Scientist: How does a small protein grip a surface where greasy side chains sit among charges and exposed backbone? That is the problem at this site on bacterial peptidyl-prolyl cis-trans isomerase C.

The target sequence is: MPKAMARHILVKTEAEAAQLKKRIANGEAFDVLAKKYSTCPSGKKGGDLGEVRPGQMVRSIDLVIFKKPLREVHGPVKSQFGYHLVQVFYRD

The starting 72-residue minibinder is: GRRLSPRELREYRAFVRYMRRRYPEFAEQFVAAFDRLLEQGLSVEEARELMWQEMRVNIGRIFQKPRDWRNQ

Backbone model:
Amino acid sequence: MPKAMARHILVKTEAEAAQLKKRIANGEAFDVLAKKYSTCPSGKKGGDLGEVRPGQMVRSIDLVIFKKPLREVHGPVKSQFGYHLVQVFYRD
Amino acid sequence: GRRLSPRELREYRAFVRYMRRRYPEFAEQFVAAFDRLLEQGLSVEEARELMWQEMRVNIGRIFQKPRDWRNQ
Repeated sequence: MPKAMARHILVKTEAEAAQLKKRIANGEAFDVLAKKYSTCPSGKKGGDLGEVRPGQMVRSIDLVIFKKPLREVHGPVKSQFGYHLVQVFYRD
Repeated sequence: GRRLSPRELREYRAFVRYMRRRYPEFAEQFVAAFDRLLEQGLSVEEARELMWQEMRVNIGRIFQKPRDWRNQ
């Protein structure tokens, strides 16, 4: 059964997500920005999603976690709550 | 939006109560997302099942879908 380890940042607008993505690309720490700007409970823990199995998360996030290259920050990805940046550390 | 049957309304209210009791700080965001799914034409059951997936992302590592959520 495949599994992955990932984290995310959730913000309200696509523009906010794009700005944070640029800041991460410029060297700012993902977990620090998640604690400061993410609008959801996981942000308080650096956006940590822990161990993820297929089908646990909404489809748009699931596809990133199981199909997109590791370690890159992906997004913005839309959900019912806004726009996500997603980074995957490990995948079986 | 679409009218809910008496059974659907009971299920809607139970899930809203669960979210408000379990996650009081974030409940209004979760309720708003649940309402949007219903506005898209999903049944209460379908919307609730998707909401577990949405809450898994939002809450993160510590989220566990409760087995007996109606009594929490």

Colleague: All structures and changes in binding here are computed, not measured. Each round compares a substitution in the binder with the baseline, the best design so far.

Scientist: Arg56, in the binder's third helix, hydrogen-bonds to the backbone of target Leu49 and Glu51 and rests against Gln56 and Met57. Does the R56M variant bind less or more avidly than the baseline?

Colleague: Far less avidly, by prediction, and no reliable bound arrangement emerges. Methionine is long, but its side chain cannot donate hydrogen bonds, which probably explains the loss.

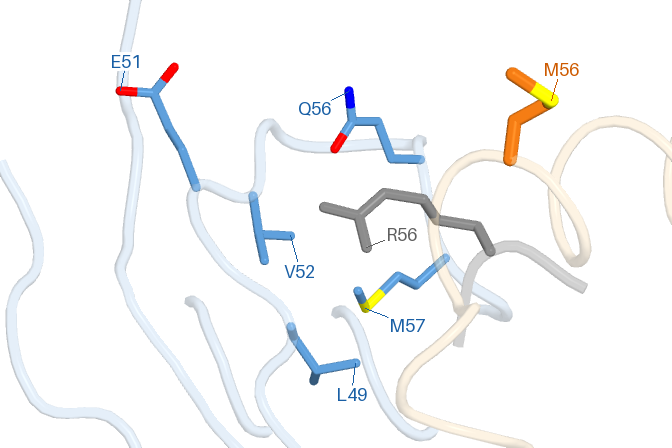
R56M overlaid on the baseline pose, with the old side chain gray, the new one orange, and target Leu49, Glu51, Gln56 and Met57 blue. Throughout, dashed lines are the polar contacts of just the one model drawn; some don't hold up in repeat predictions, and the text doesn't count them.

Scientist: If the binder carried R56N, putting an amide near that same backbone, would binding get stronger?

Colleague: No, it is predicted to weaken sharply, leaving the contacts uncertain. Asparagine can donate hydrogen bonds but presumably lacks arginine's reach.

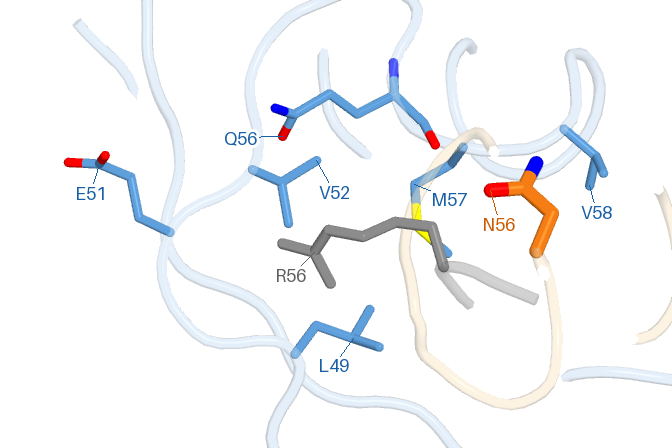
R56N with target Leu49, Glu51, Gln56 and Met57.

Scientist: Gly60, in a binder loop, only grazes target Ser42, Asp48 and Leu49. With G60V, is the complex more or less stable?

Colleague: Much less stable in the model, with no dependable placement. Valine may crowd the target or resist a backbone turn that glycine allows.

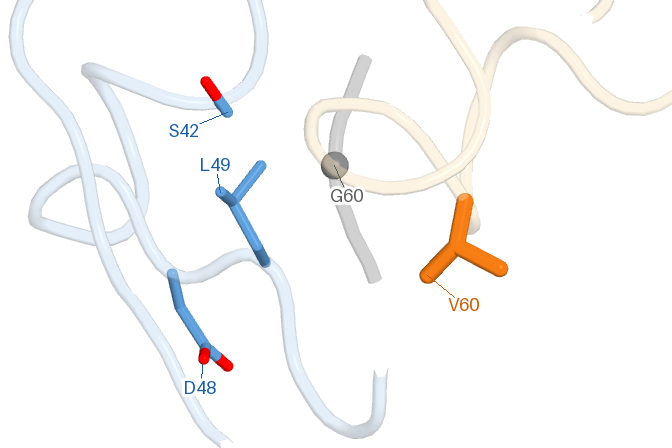
G60V overlaid on the baseline pose, near target Ser42, Asp48 and Leu49.

Scientist: R56G removes the side chain that reaches target Leu49 and Glu51. Is this variant a stronger binder?

Colleague: No, it is predicted to be far weaker, and its position is unresolved. Glycine likely forfeits both hydrogen bonding and packing, and may loosen the helix.

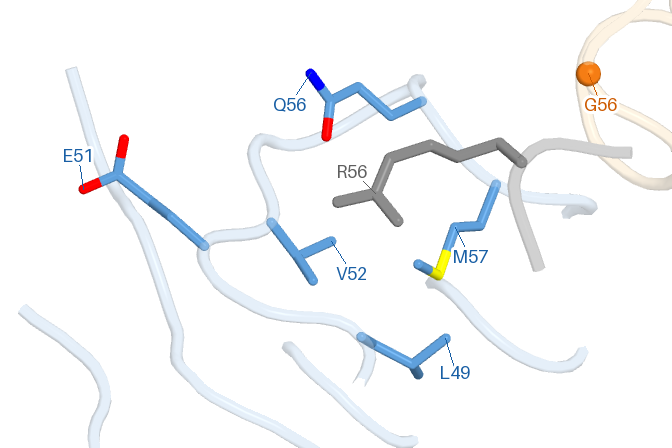
R56G overlaid on the baseline pose, near target Leu49, Glu51 and Met57.

Scientist: Binder Val57, in the third helix, touches target His8 and Met57, and its backbone hydrogen-bonds to His8. Is V57H favorable or unfavorable?

Colleague: Strongly unfavorable, as computed, with no trustworthy contacts to read. A larger, polar ring may fit poorly where a compact hydrophobic group sits.

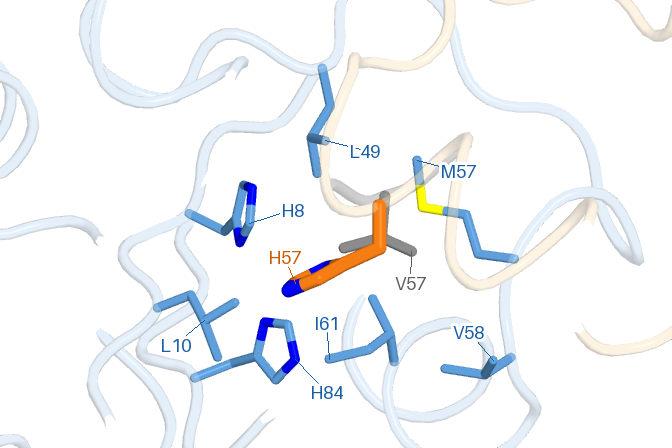
V57H overlaid on the baseline pose, among target His8, Met57 and Ile61.

Scientist: Gln29, in the binder's second helix, hydrogen-bonds to the backbone of target Thr39 and leans on Phe81. Does Q29Y help, hurt or do neither?

Colleague: It hurts predicted binding badly, and the docking becomes uncertain. The rigid ring may be too bulky beside Phe81.

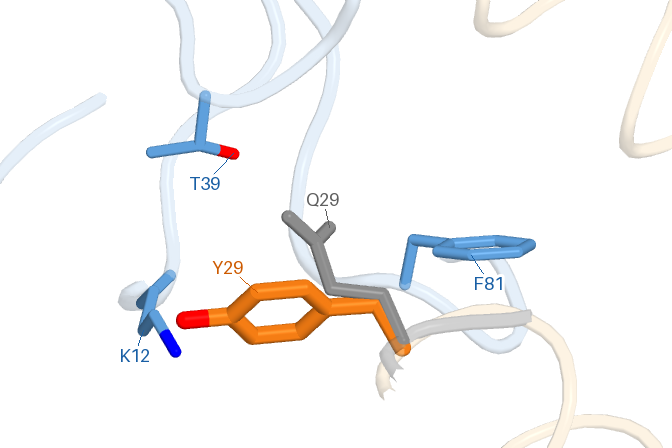
Q29Y overlaid on the baseline pose, near target Lys12, Thr39 and Phe81.

Scientist: Phe26, in a binder loop, lies against target Cys40 and Pro41. Does F26N bind less or more avidly?

Colleague: Much less avidly, the model suggests, without settling on a placement. Small, polar asparagine is probably a poor partner for that nonpolar patch.

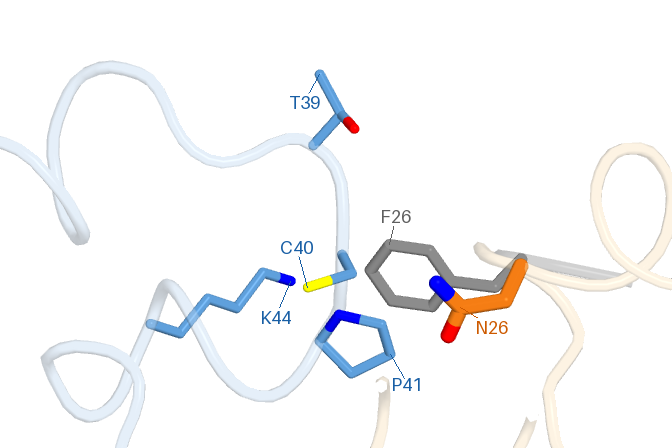
F26N overlaid on the baseline pose, near target Cys40 and Pro41.

Scientist: Asn58, in the binder's third helix, contacts target Cys40 and Phe81 while its backbone hydrogen-bonds to Ser42. Would N58L strengthen binding?

Colleague: Yes, predicted binding strengthens, and N58L joins the baseline. Leucine keeps those contacts and plausibly suits the nonpolar neighbors better than an amide does. Elsewhere, binder Arg36 gains a hydrogen bond to target Gln80, and binder Glu54 switches its bond from that residue's backbone to its side chain. Binder Phe30 and Val57 lose their packing against target Phe81 and His8, respectively.

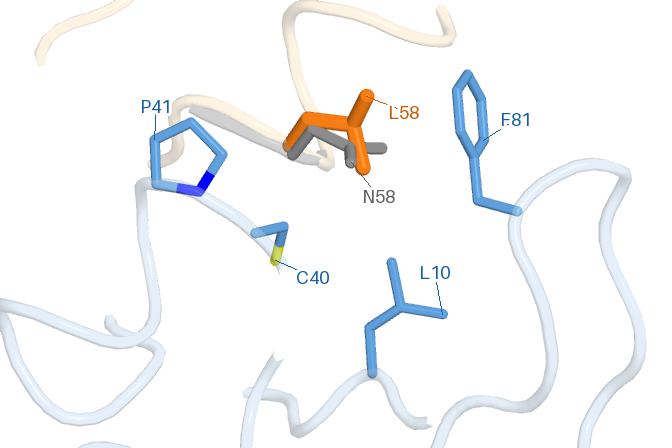
N58L with target Leu10, Cys40, Pro41 and Phe81.

Scientist: Binder Phe26 now touches just target Pro41. Would F26Y make the complex more or less stable?

Colleague: Far less stable in this prediction, with no clear bound geometry. The added hydroxyl might lack a partner in this baseline, but the contacts do not explain so large a drop.

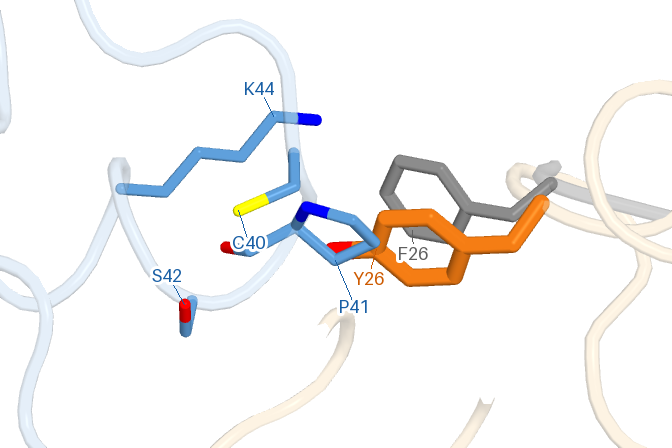
F26Y overlaid on the baseline pose, near target Cys40, Pro41 and Lys44.

Scientist: Ala33, in the binder's second helix, nestles against target Gln80 and Phe81. Is A33T a stronger binder?

Colleague: No, it is expected to be much weaker, and it cannot be placed reliably. There may be too little room for a branched side chain, and threonine also suits helices less well.

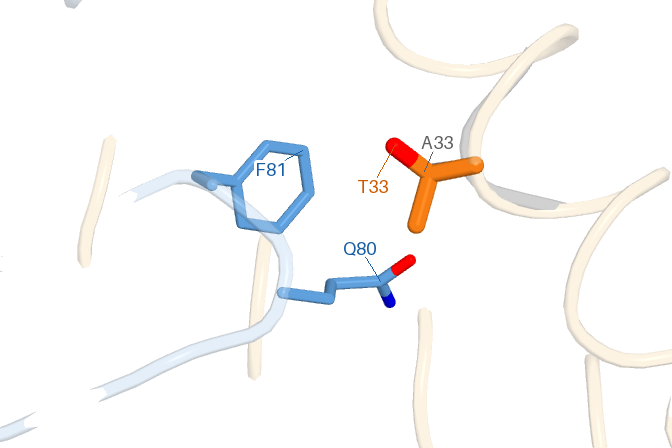
A33T overlaid on the baseline pose, beside target Gln80 and Phe81.

Scientist: Binder Glu54, in the third helix, touches target Val58, Gln80 and Phe81 and hydrogen-bonds to Gln80. Is E54Q favorable or unfavorable?

Colleague: Highly unfavorable by prediction, and the new contacts are unclear. Since the shape barely changes, the charge or the pair of acceptor oxygens probably matters.

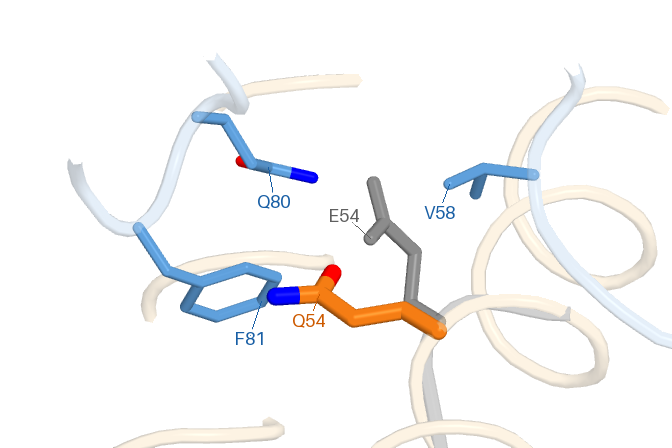
E54Q overlaid on the baseline pose, near target Val58, Gln80 and Phe81.

Scientist: Binder Arg56 still bonds to the target backbone at Leu49 and Glu51. How does R56V rate: helpful, harmful or neutral?

Colleague: Very harmful to modelled binding, with no convincing placement. Like methionine, asparagine and glycine, valine lacks the combination of length and hydrogen-bond donors that this position seems to need.

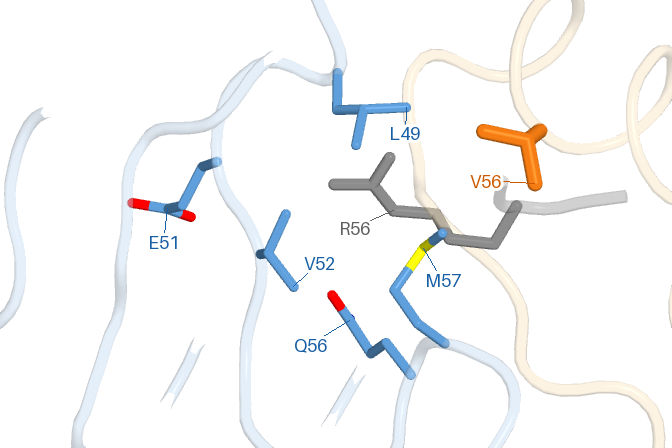
R56V with target Leu49, Glu51, Gln56 and Met57.

Scientist: Ile62, in a binder loop, makes no lasting contact with the target. Does I62E bind less or more avidly?

Colleague: Far more avidly, as predicted, so I62E is carried forward alongside N58L. The glutamate forms a salt bridge with target Lys45, which likely turns an idle position into an anchor.

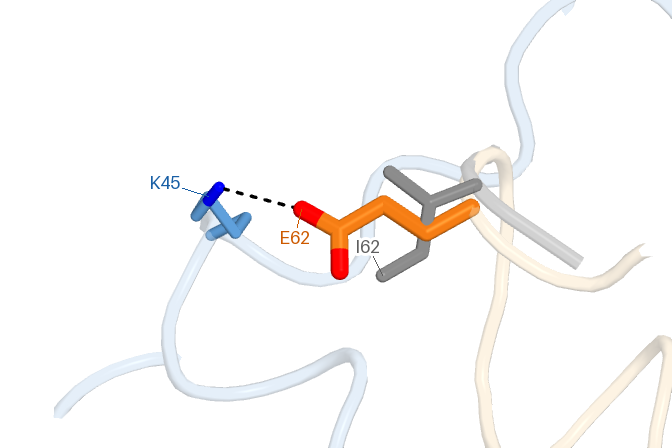
I62E with target Lys45.

Scientist: Binder Ala33 remains against target Gln80 and Phe81. Would binding get stronger with A33N?

Colleague: No, computed binding weakens greatly. Asparagine touches Phe81 but loses Gln80. Together with threonine's result, this suggests that the helix needs a small side chain here to sit close.

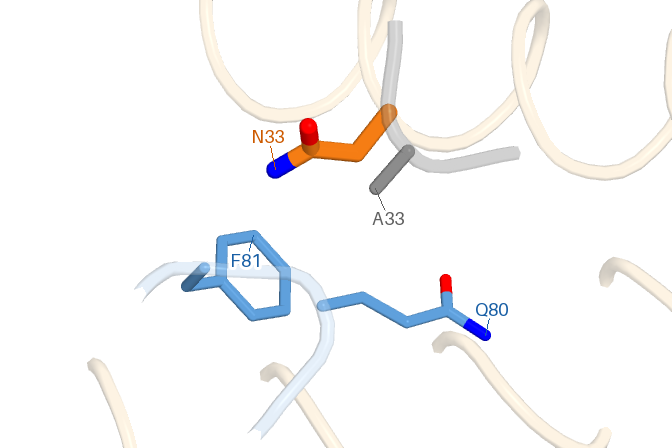
A33N with target Gln80 and Phe81.

Scientist: In this baseline, binder Phe26 meets both Cys40 and Pro41 of the target. Is the complex more or less stable with F26V?

Colleague: About equally stable in the model, so the baseline stays. Valine keeps only Pro41. Meanwhile binder Leu58 gains contact with target Leu10, and binder Val57 loses target Ile61. A smaller nonpolar group apparently suffices in this background.

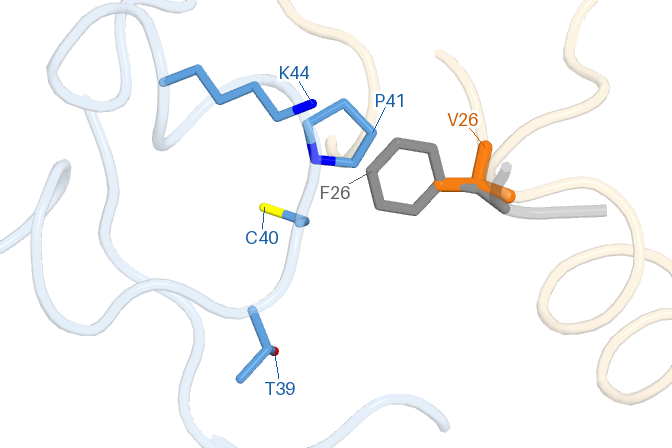
F26V with target Thr39, Cys40, Pro41 and Lys44.

Scientist: That leaves binder Phe26 against target Cys40 and Pro41. With Glu62 present, is the F26Y variant a stronger binder than the baseline?

Colleague: Yes, it is predicted to be stronger, and it is kept. Tyrosine retains Pro41, gives up Cys40 and hydrogen-bonds to target Lys44, while binder Val57 regains packing against target His8. The same substitution fares far worse without Glu62, so perhaps that salt bridge steadies an arrangement in which the hydroxyl finds a partner.

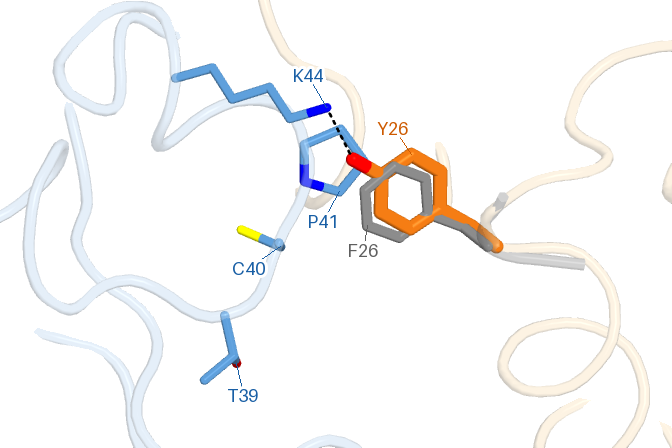
F26Y with target Thr39, Cys40, Pro41 and Lys44.

Scientist: Which design ranks best overall?

Colleague: The one carrying N58L, I62E and F26Y. Its predicted binding is far better than the starting design's, and its interface is modelled with confidence.

Its sequence is: GRRLSPRELREYRAFVRYMRRRYPEYAEQFVAAFDRLLEQGLSVEEARELMWQEMRVLIGREFQKPRDWRNQ

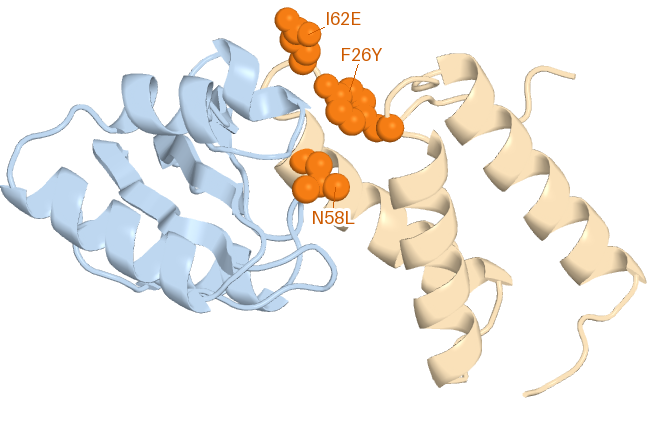
The whole final complex, with the target pale blue, the binder pale orange and the side chains that differ from the start as orange spheres.

Scientist: What does this target want from a binder?

Colleague: Along the binder's third helix, the predictions favor Arg56 reaching the target backbone at Leu49 and Glu51, Glu54 bonding to target Gln80, compact Val57 against target His8 and Met57, and nonpolar Leu58 against target Cys40 and Phe81. In the loops, they favor acidic Glu62 opposite target Lys45 and, with that in place, Tyr26 meeting target Pro41 and Lys44.

They also favor keeping binder Ala33 and Gly60 small. The changes to avoid, judging by the variants modelled, are replacing Arg56, neutralizing Glu54, putting bulky rings at binder positions 29 or 57, and putting a small polar side chain at 26.